# Side-chain replacements in a minibinder against 4-hydroxybenzoyl-CoA thioesterase

Target, 4-hydroxybenzoyl-CoA thioesterase: MRRVRFGETDPFGVTYFASYFNYFKEALDEFLRERGIKPELFYRNVQEDYAFPIVYAEGKFDAPTRYDDEINVDVFVEELKESSVTFRFEAKRKSEVVARGKISCVCVDKSWKRRKIPEEIRRVLQS

Starting minibinder, 91 residues: GKRRREVEFRVRLRDGFEITIILELDDGEAEFDPEALNEELQRIAEASRDSGDLFDVALKLAEAVVSPAQKLIRKFEVSARMTFDDDDDDD

Computed backbone of the complex, before any changes:
């Protein structure tokens, strides 16, 4: 759960739509932390020679929110392929979905070539 | 339309890196200049030409769109996609 902050709203107190991308990213980072992965090492792990650059991002905004609204963002693994993963997001105010998003990442090596998702990461994303 | 209008912006940073923004606007078109906004989006895209951070560029473009017109927007969709030379052939 997070609360809409004043700086995330326009002069009329309505949440900037762009703020939801940050809400989705924050939720993704917390999703990873809860599963024992430091987000920075997911996005790039030099020692293990993999990275997960974001290659697709989508946001859809269903209803306006305002300063001081409480927002819960749920994260789901929508699709897990051999070399890619898609996360889906639902931002809710109480039970009302106010925004939805998707973020897709592709696993690459240091040469920016696609590689298989490491089994340890795959196992975590499947849990 | 007298009450609703859909506007689409396509912004290409480079080959394989494209962002699409779709707005559905209510009855506020008198204050909204899509041509001027498109020019600003293209300028941001050029400044971000070499970025490898798709999320950051999508955020910047989304901010540029909503700042002048947020109260008029009924539906706002942003999608950003970066492709590699290899096909995405995950099964």
């Amino acid at each position: 759960m997070r609360r809409v902050r004043f700086g995330e709203t326009d002069p009329f107190g309505v949440t900037y739509f762009a703020s939801y991308f940050n809400y989705f990213k924050e939720a993704l980072d917390e999703f990873l932390r809860e599963r024992g992965i430091k987000p920075e090492l997911f996005y790039r792990n030099v020692q293990e020679d993999y990275a997960f650059p974001i290659v697709y991002a989508e946001g859809k905004f269903d209803a306006p929110t305002r300063y001081d609204d409480e927002i819960n963002v749920d994260v789901f693994v929508e699709e897990l392929k051999e070399s890619s993963v898609t996360f889906r997001f639902e931002a809710k105010r109480k039970s009302e979905v106010v925004a939805r998003g998707k973020i897709s990442c592709v696993c690459v090596d240091k040469s920016w070539k696609r590689r298989k998702i490491p089994e340890e990461i795959r196992r975590v994303l499947q849990s | 339309g007298k009450r609703r209008r859909e506007v689409e912006f396509r912004v290409r940073l480079r080959d394989g890196f494209e962002i699409t923004i779709i707005l559905e606007l209510d009855d506020g078109e008198a204050e909204f200049d899509p041509e001027a906004l498109n020019e600003e989006l293209q300028r941001i895209a050029e400044a971000s030409r070499d970025s490898g951070d798709l999320f950051d560029v999508a955020l910047k473009l989304a901010e540029a769109v909503v700042s002048p017109a947020q109260k008029l927007i009924r539906k706002f969709e942003v999608s950003a996609r970066m492709t590699f030379d290899d096909d995405d052939d995950d099964d």

The target site combined a helical face (V14, F17, A18, F21, K25), an exposed strand running from V55 to D62, and loops bearing I54, V108, W112 and R114. The binder laid its second helix across this surface, paired its third strand with the target strand, and extended an acidic tail toward R114.

All structures and binding effects were computed, and none was measured. Each variant carried one replacement in the binder and was compared with its parent, the best design up to that point.

## F84M

As a result of F84M, predicted affinity fell. Binder F84, in the loop after the third strand, had rested against target V55, V106, V108 and W112. A flexible methionine may cover this hydrophobic patch less well than a ring, although the variant could not be placed reliably.

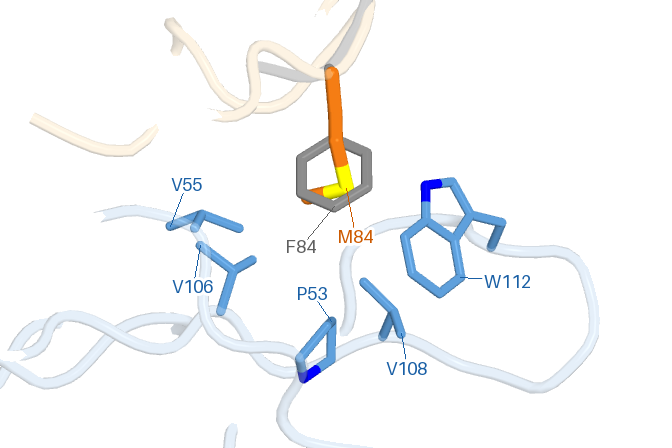
F84M beside target V55, V106, V108 and W112, with the old side chain gray, the new one orange and target residues blue. Dashes in these pictures mark polar contacts in a single prediction; only those that persist from model to model count as bonds in the text.

## D86I

The D86I variant was predicted to associate less readily than its parent. Binder D86, in the tail, had only grazed target R114. Removing negative charge near an arginine was a possible cost, but the variant's position was too uncertain to tell.

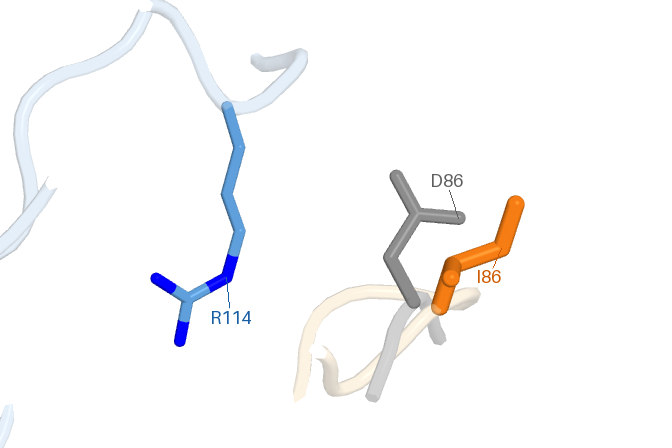
D86I near target R114.

## L54M

L54M was a regression in predicted binding. From the second helix, binder L54 had lain against target I54, V55 and Y56. No dependable arrangement emerged with methionine, hinting that leucine's branched shape mattered as well as its hydrophobicity.

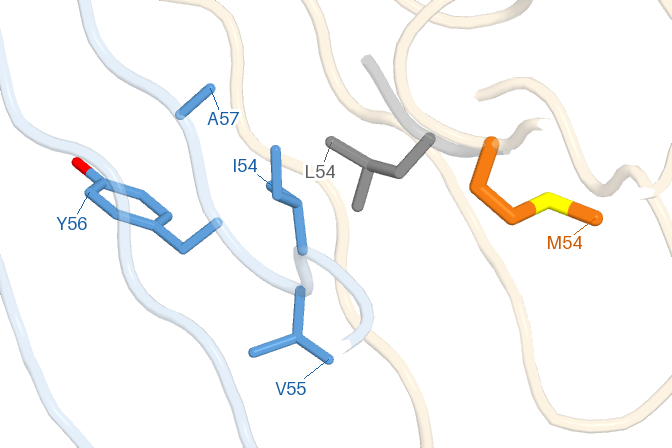
L54M with target I54, V55, Y56 and A57.

## F76L

With F76L in place, modelled binding was far stronger, and this variant became the parent. Like phenylalanine, leucine in the third strand nestled against target F17 and F61 and kept the backbone hydrogen bond to F61. Elsewhere, binder L54 reached target A57 and binder Q70 lay against D10, while Q70 lost its bond to the V14 backbone and binder L59 and M82 lost contact with target F21 and V55, respectively. Since position 76 kept its partners, the gain may reflect an easier fit of the smaller side chain against the target's rings.

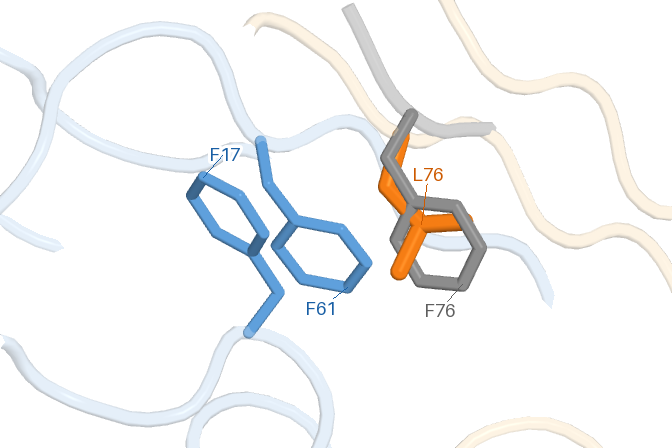
F76L with target F17 and F61.

## D87E

The predicted effect of D87E was neutral, and the parent was kept. Binder D87 had formed a salt bridge with target R114, whereas the longer glutamate found no lasting partner. That particular bridge appeared dispensable, perhaps because the tail remained acidic.

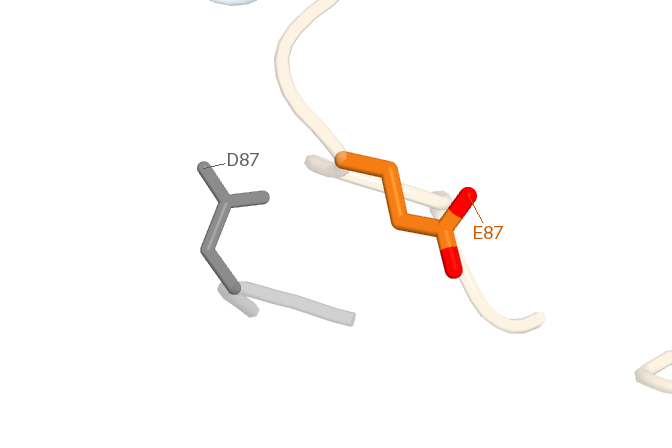
D87E, with the old binder laid onto the new pose and no target residue close enough to draw.

## A80M

Introducing A80M sharply weakened predicted binding. Methionine preserved this strand position's backbone hydrogen bond to target A57 and added side-chain contact with F21 and A57. Binder L59 and M82 also regained their lost contacts, but binder L54 came away from target V55, Y56 and A57. The extra bulk probably displaced the helix from the target strand.

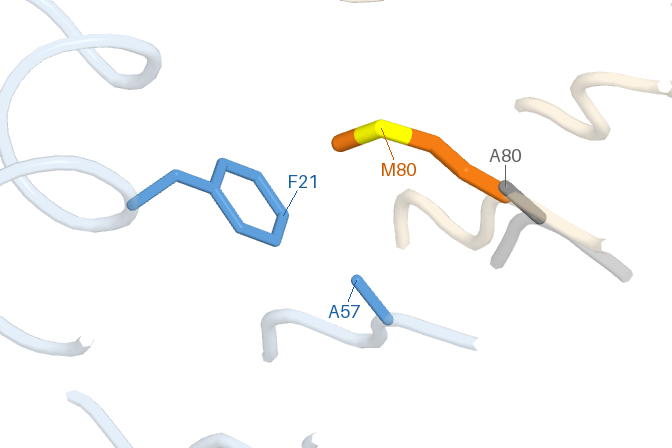
A80M with target F21 and A57.

## L76P

L76P cost a great deal of predicted affinity, and no trustworthy complex was obtained. Proline lacks an amide hydrogen and fits poorly in a strand, so it probably disrupted the backbone pairing with target F61, besides covering less of F17 and F61 than leucine had.

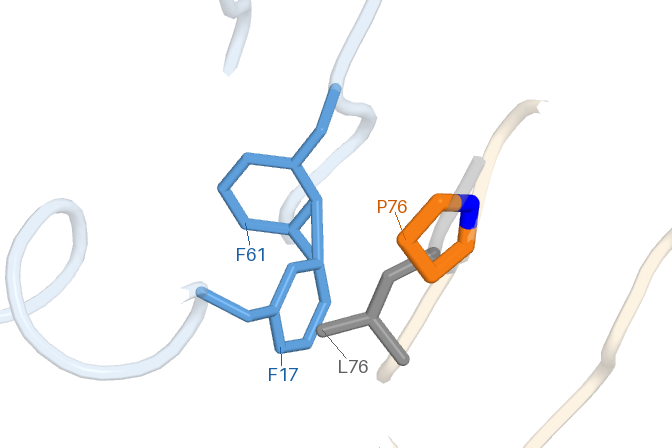
L76P with target F17 and F61.

## D85I

The D85I variant was expected to associate less readily than its parent. Binder D85 had brushed target R114, while isoleucine made no persistent contact. Binder F55 lost target I54, although Q70 gained hydrogen bonds to target D10 and the V14 backbone. As with D86I, reduced negative charge in the tail may have contributed.

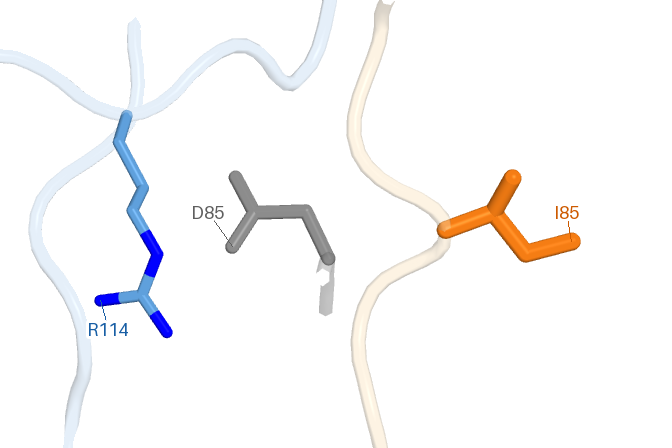
D85I near target R114.

## F55L

F55L improved predicted binding and was carried forward alongside F76L. In the second helix, phenylalanine had touched target F21, K25, I54 and I103; leucine retained only K25 and I54. The binder shifted, bringing its V66 against target V14. Binder A62 left target F21, and Q70 gave up D10 and its bond to the T15 backbone. A smaller side chain may have let the helix settle more comfortably, despite touching less of the target.

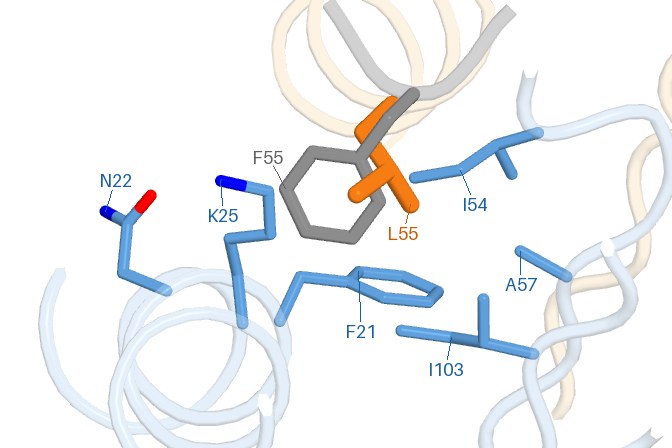
F55L with target F21, N22, K25, I54, A57 and I103.

## L59I

With L59I in place, modelled binding was weaker. This helix position exchanged target A18 for F21 as the binder moved. Binder A62 took over A18 and Q70 gained hydrogen bonds, but binder L55 and V66 lost target I54 and V14, respectively. Isoleucine branches closer to the backbone, which may have unsettled the seating of the helix.

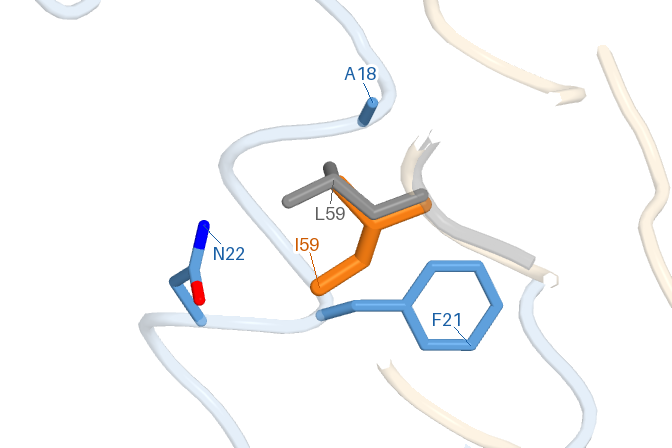
L59I with target A18, F21 and N22.

## V78S

The predicted effect of V78S was strongly negative, and the binder could not be positioned with confidence. Binder V78 had leaned on target F21 while its backbone bonded to G59. Serine is small, polar and less inclined to form strands, so it probably served both roles poorly.

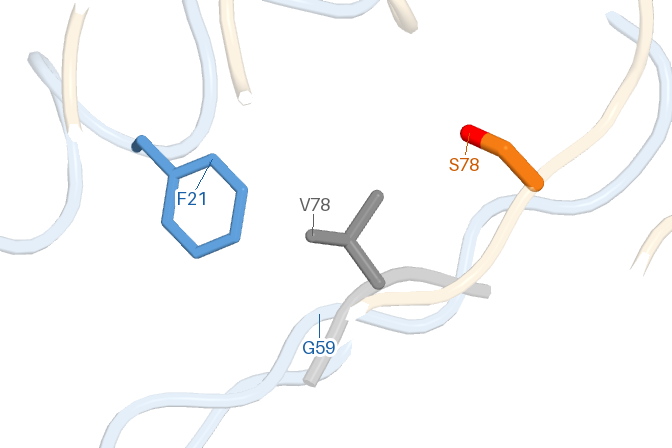
V78S with target F21 and G59, the variant laid onto the parent's pose.

## S67R

Introducing S67R left predicted binding about the same, and it was not retained. Binder S67, in the second helix, had scarcely reached target V14, and arginine formed no stable contact, consistent with a peripheral position.

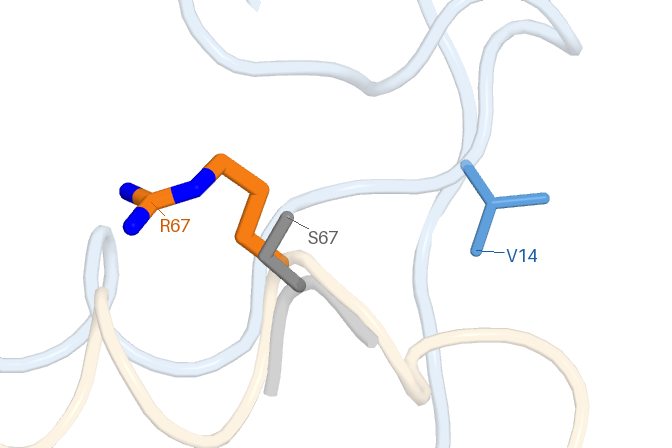
S67R near target V14.

## M82Y

As a result of M82Y, predicted affinity dropped steeply. Tyrosine kept the strand's backbone hydrogen bond to target V55 and added side-chain contact there. The binder shifted, gaining contacts with target D10, I54 and Y56 but separating its V66 from target V14. Accommodating the ring may have compromised the wider fit.

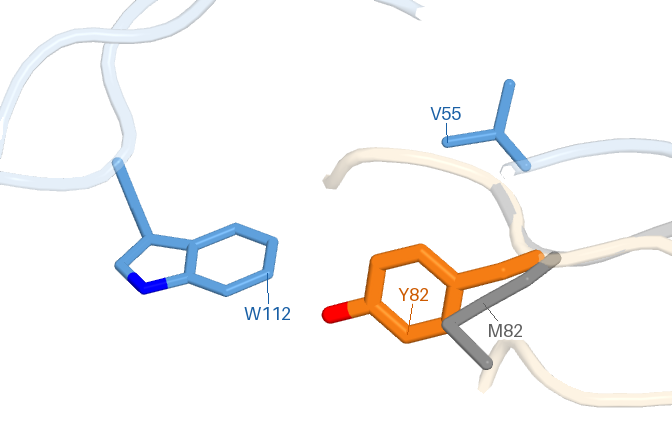
M82Y with target V55 and W112.

## L76Y

The L76Y variant was predicted to associate far less readily than its parent, and its placement was unresolved. Tyrosine restored a ring where leucine had met target F17 and F61, and added a polar hydroxyl. Together with the phenylalanine and proline results, this suggested a preference for a medium-sized aliphatic residue compatible with strand pairing.

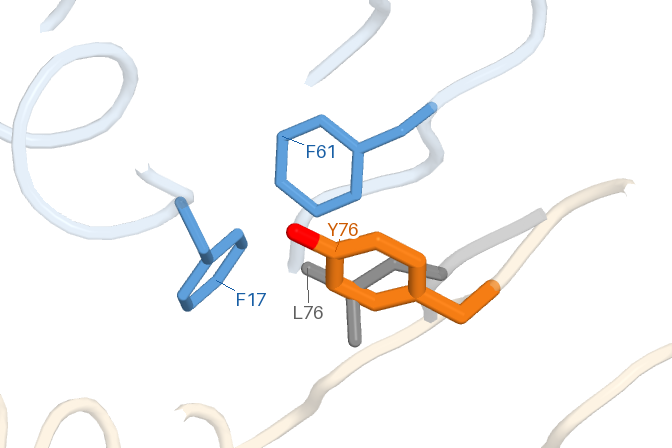
L76Y with target F17 and F61.

## E77M

E77M was a step back in predicted binding. Like glutamate, methionine at this strand position lay along target K60. The binder moved, its Q70 gaining contacts with target D10, T15 and Y16 while its V66 left V14. Losing negative charge beside the lysine was a plausible cause, although the parent showed no salt bridge there.

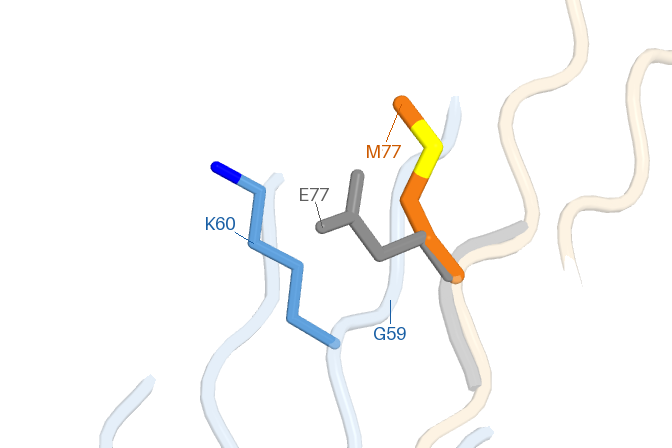
E77M with target G59 and K60.

## L54P

With L54P in place, modelled binding was much weaker. Leucine had covered target V55, Y56 and A57, whereas proline only skimmed target I54. The binder shifted, and new contacts from its S79 and M82 did not compensate. Proline probably lacked the necessary reach and may also have distorted the helix.

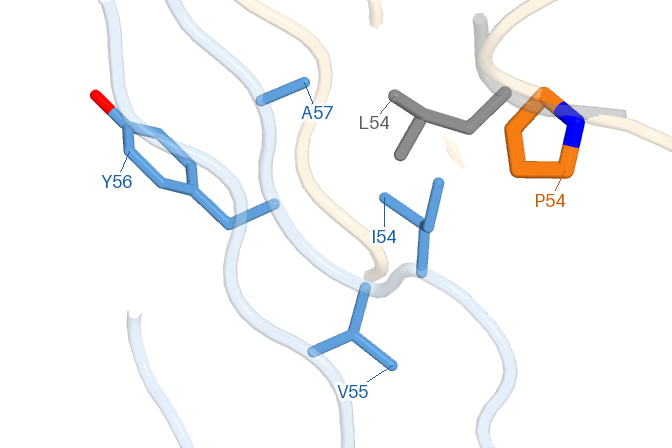
L54P with target I54, V55, Y56 and A57.

## E77N

The predicted effect of E77N was strongly negative. Asparagine hardly reached target G59 and K60, and as the binder shifted, its S79 met target Y56 while its V66 again lost V14. Methionine had sacrificed charge but kept length; asparagine sacrificed both, which may explain the larger decline.

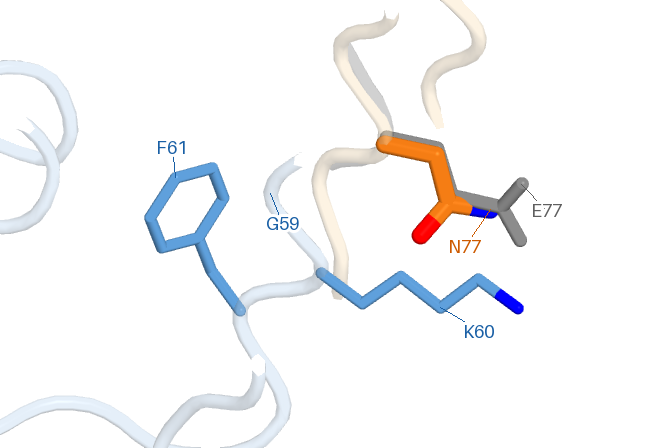
E77N with target G59, K60 and F61.

## The F55L/F76L design

The best design overall was F55L/F76L: GKRRREVEFRVRLRDGFEITIILELDDGEAEFDPEALNEELQRIAEASRDSGDLLDVALKLAEAVVSPAQKLIRKLEVSARMTFDDDDDDD

It was predicted to bind far better than the starting design, and its interface was modelled with confidence.

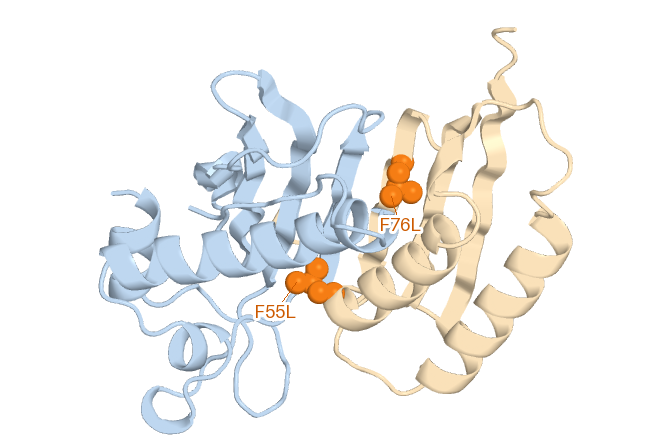
The final complex, with the target pale blue, the binder pale orange and the F55L/F76L side chains as orange spheres.

The predictions favored a binder strand whose backbone paired with target V55, A57, G59, F61 and A63, through binder positions 82, 80, 78, 76 and 74. Along it, they preferred leucine at 76 against target F17 and F61, valine at 78 against F21, a long acidic residue at 77 beside K60, a small residue at 80, and methionine over tyrosine at 82.

In the binder helix, they favored leucines at 54, 55 and 59, facing the target strand, K25 and I54, and A18, respectively. Beyond the strand, they preferred phenylalanine at 84 near target V108 and W112, and an acidic tail near R114. Positions 67 and 87 tolerated the replacements tried.

The predictions disfavored proline at 54 or 76, serine at 78, removal of acidic residues at 77, 85 or 86, and added bulk at 55, 76, 80 or 82. Extra contacts alone did not improve modelled binding, and both retained replacements exchanged an aromatic ring for the smaller leucine.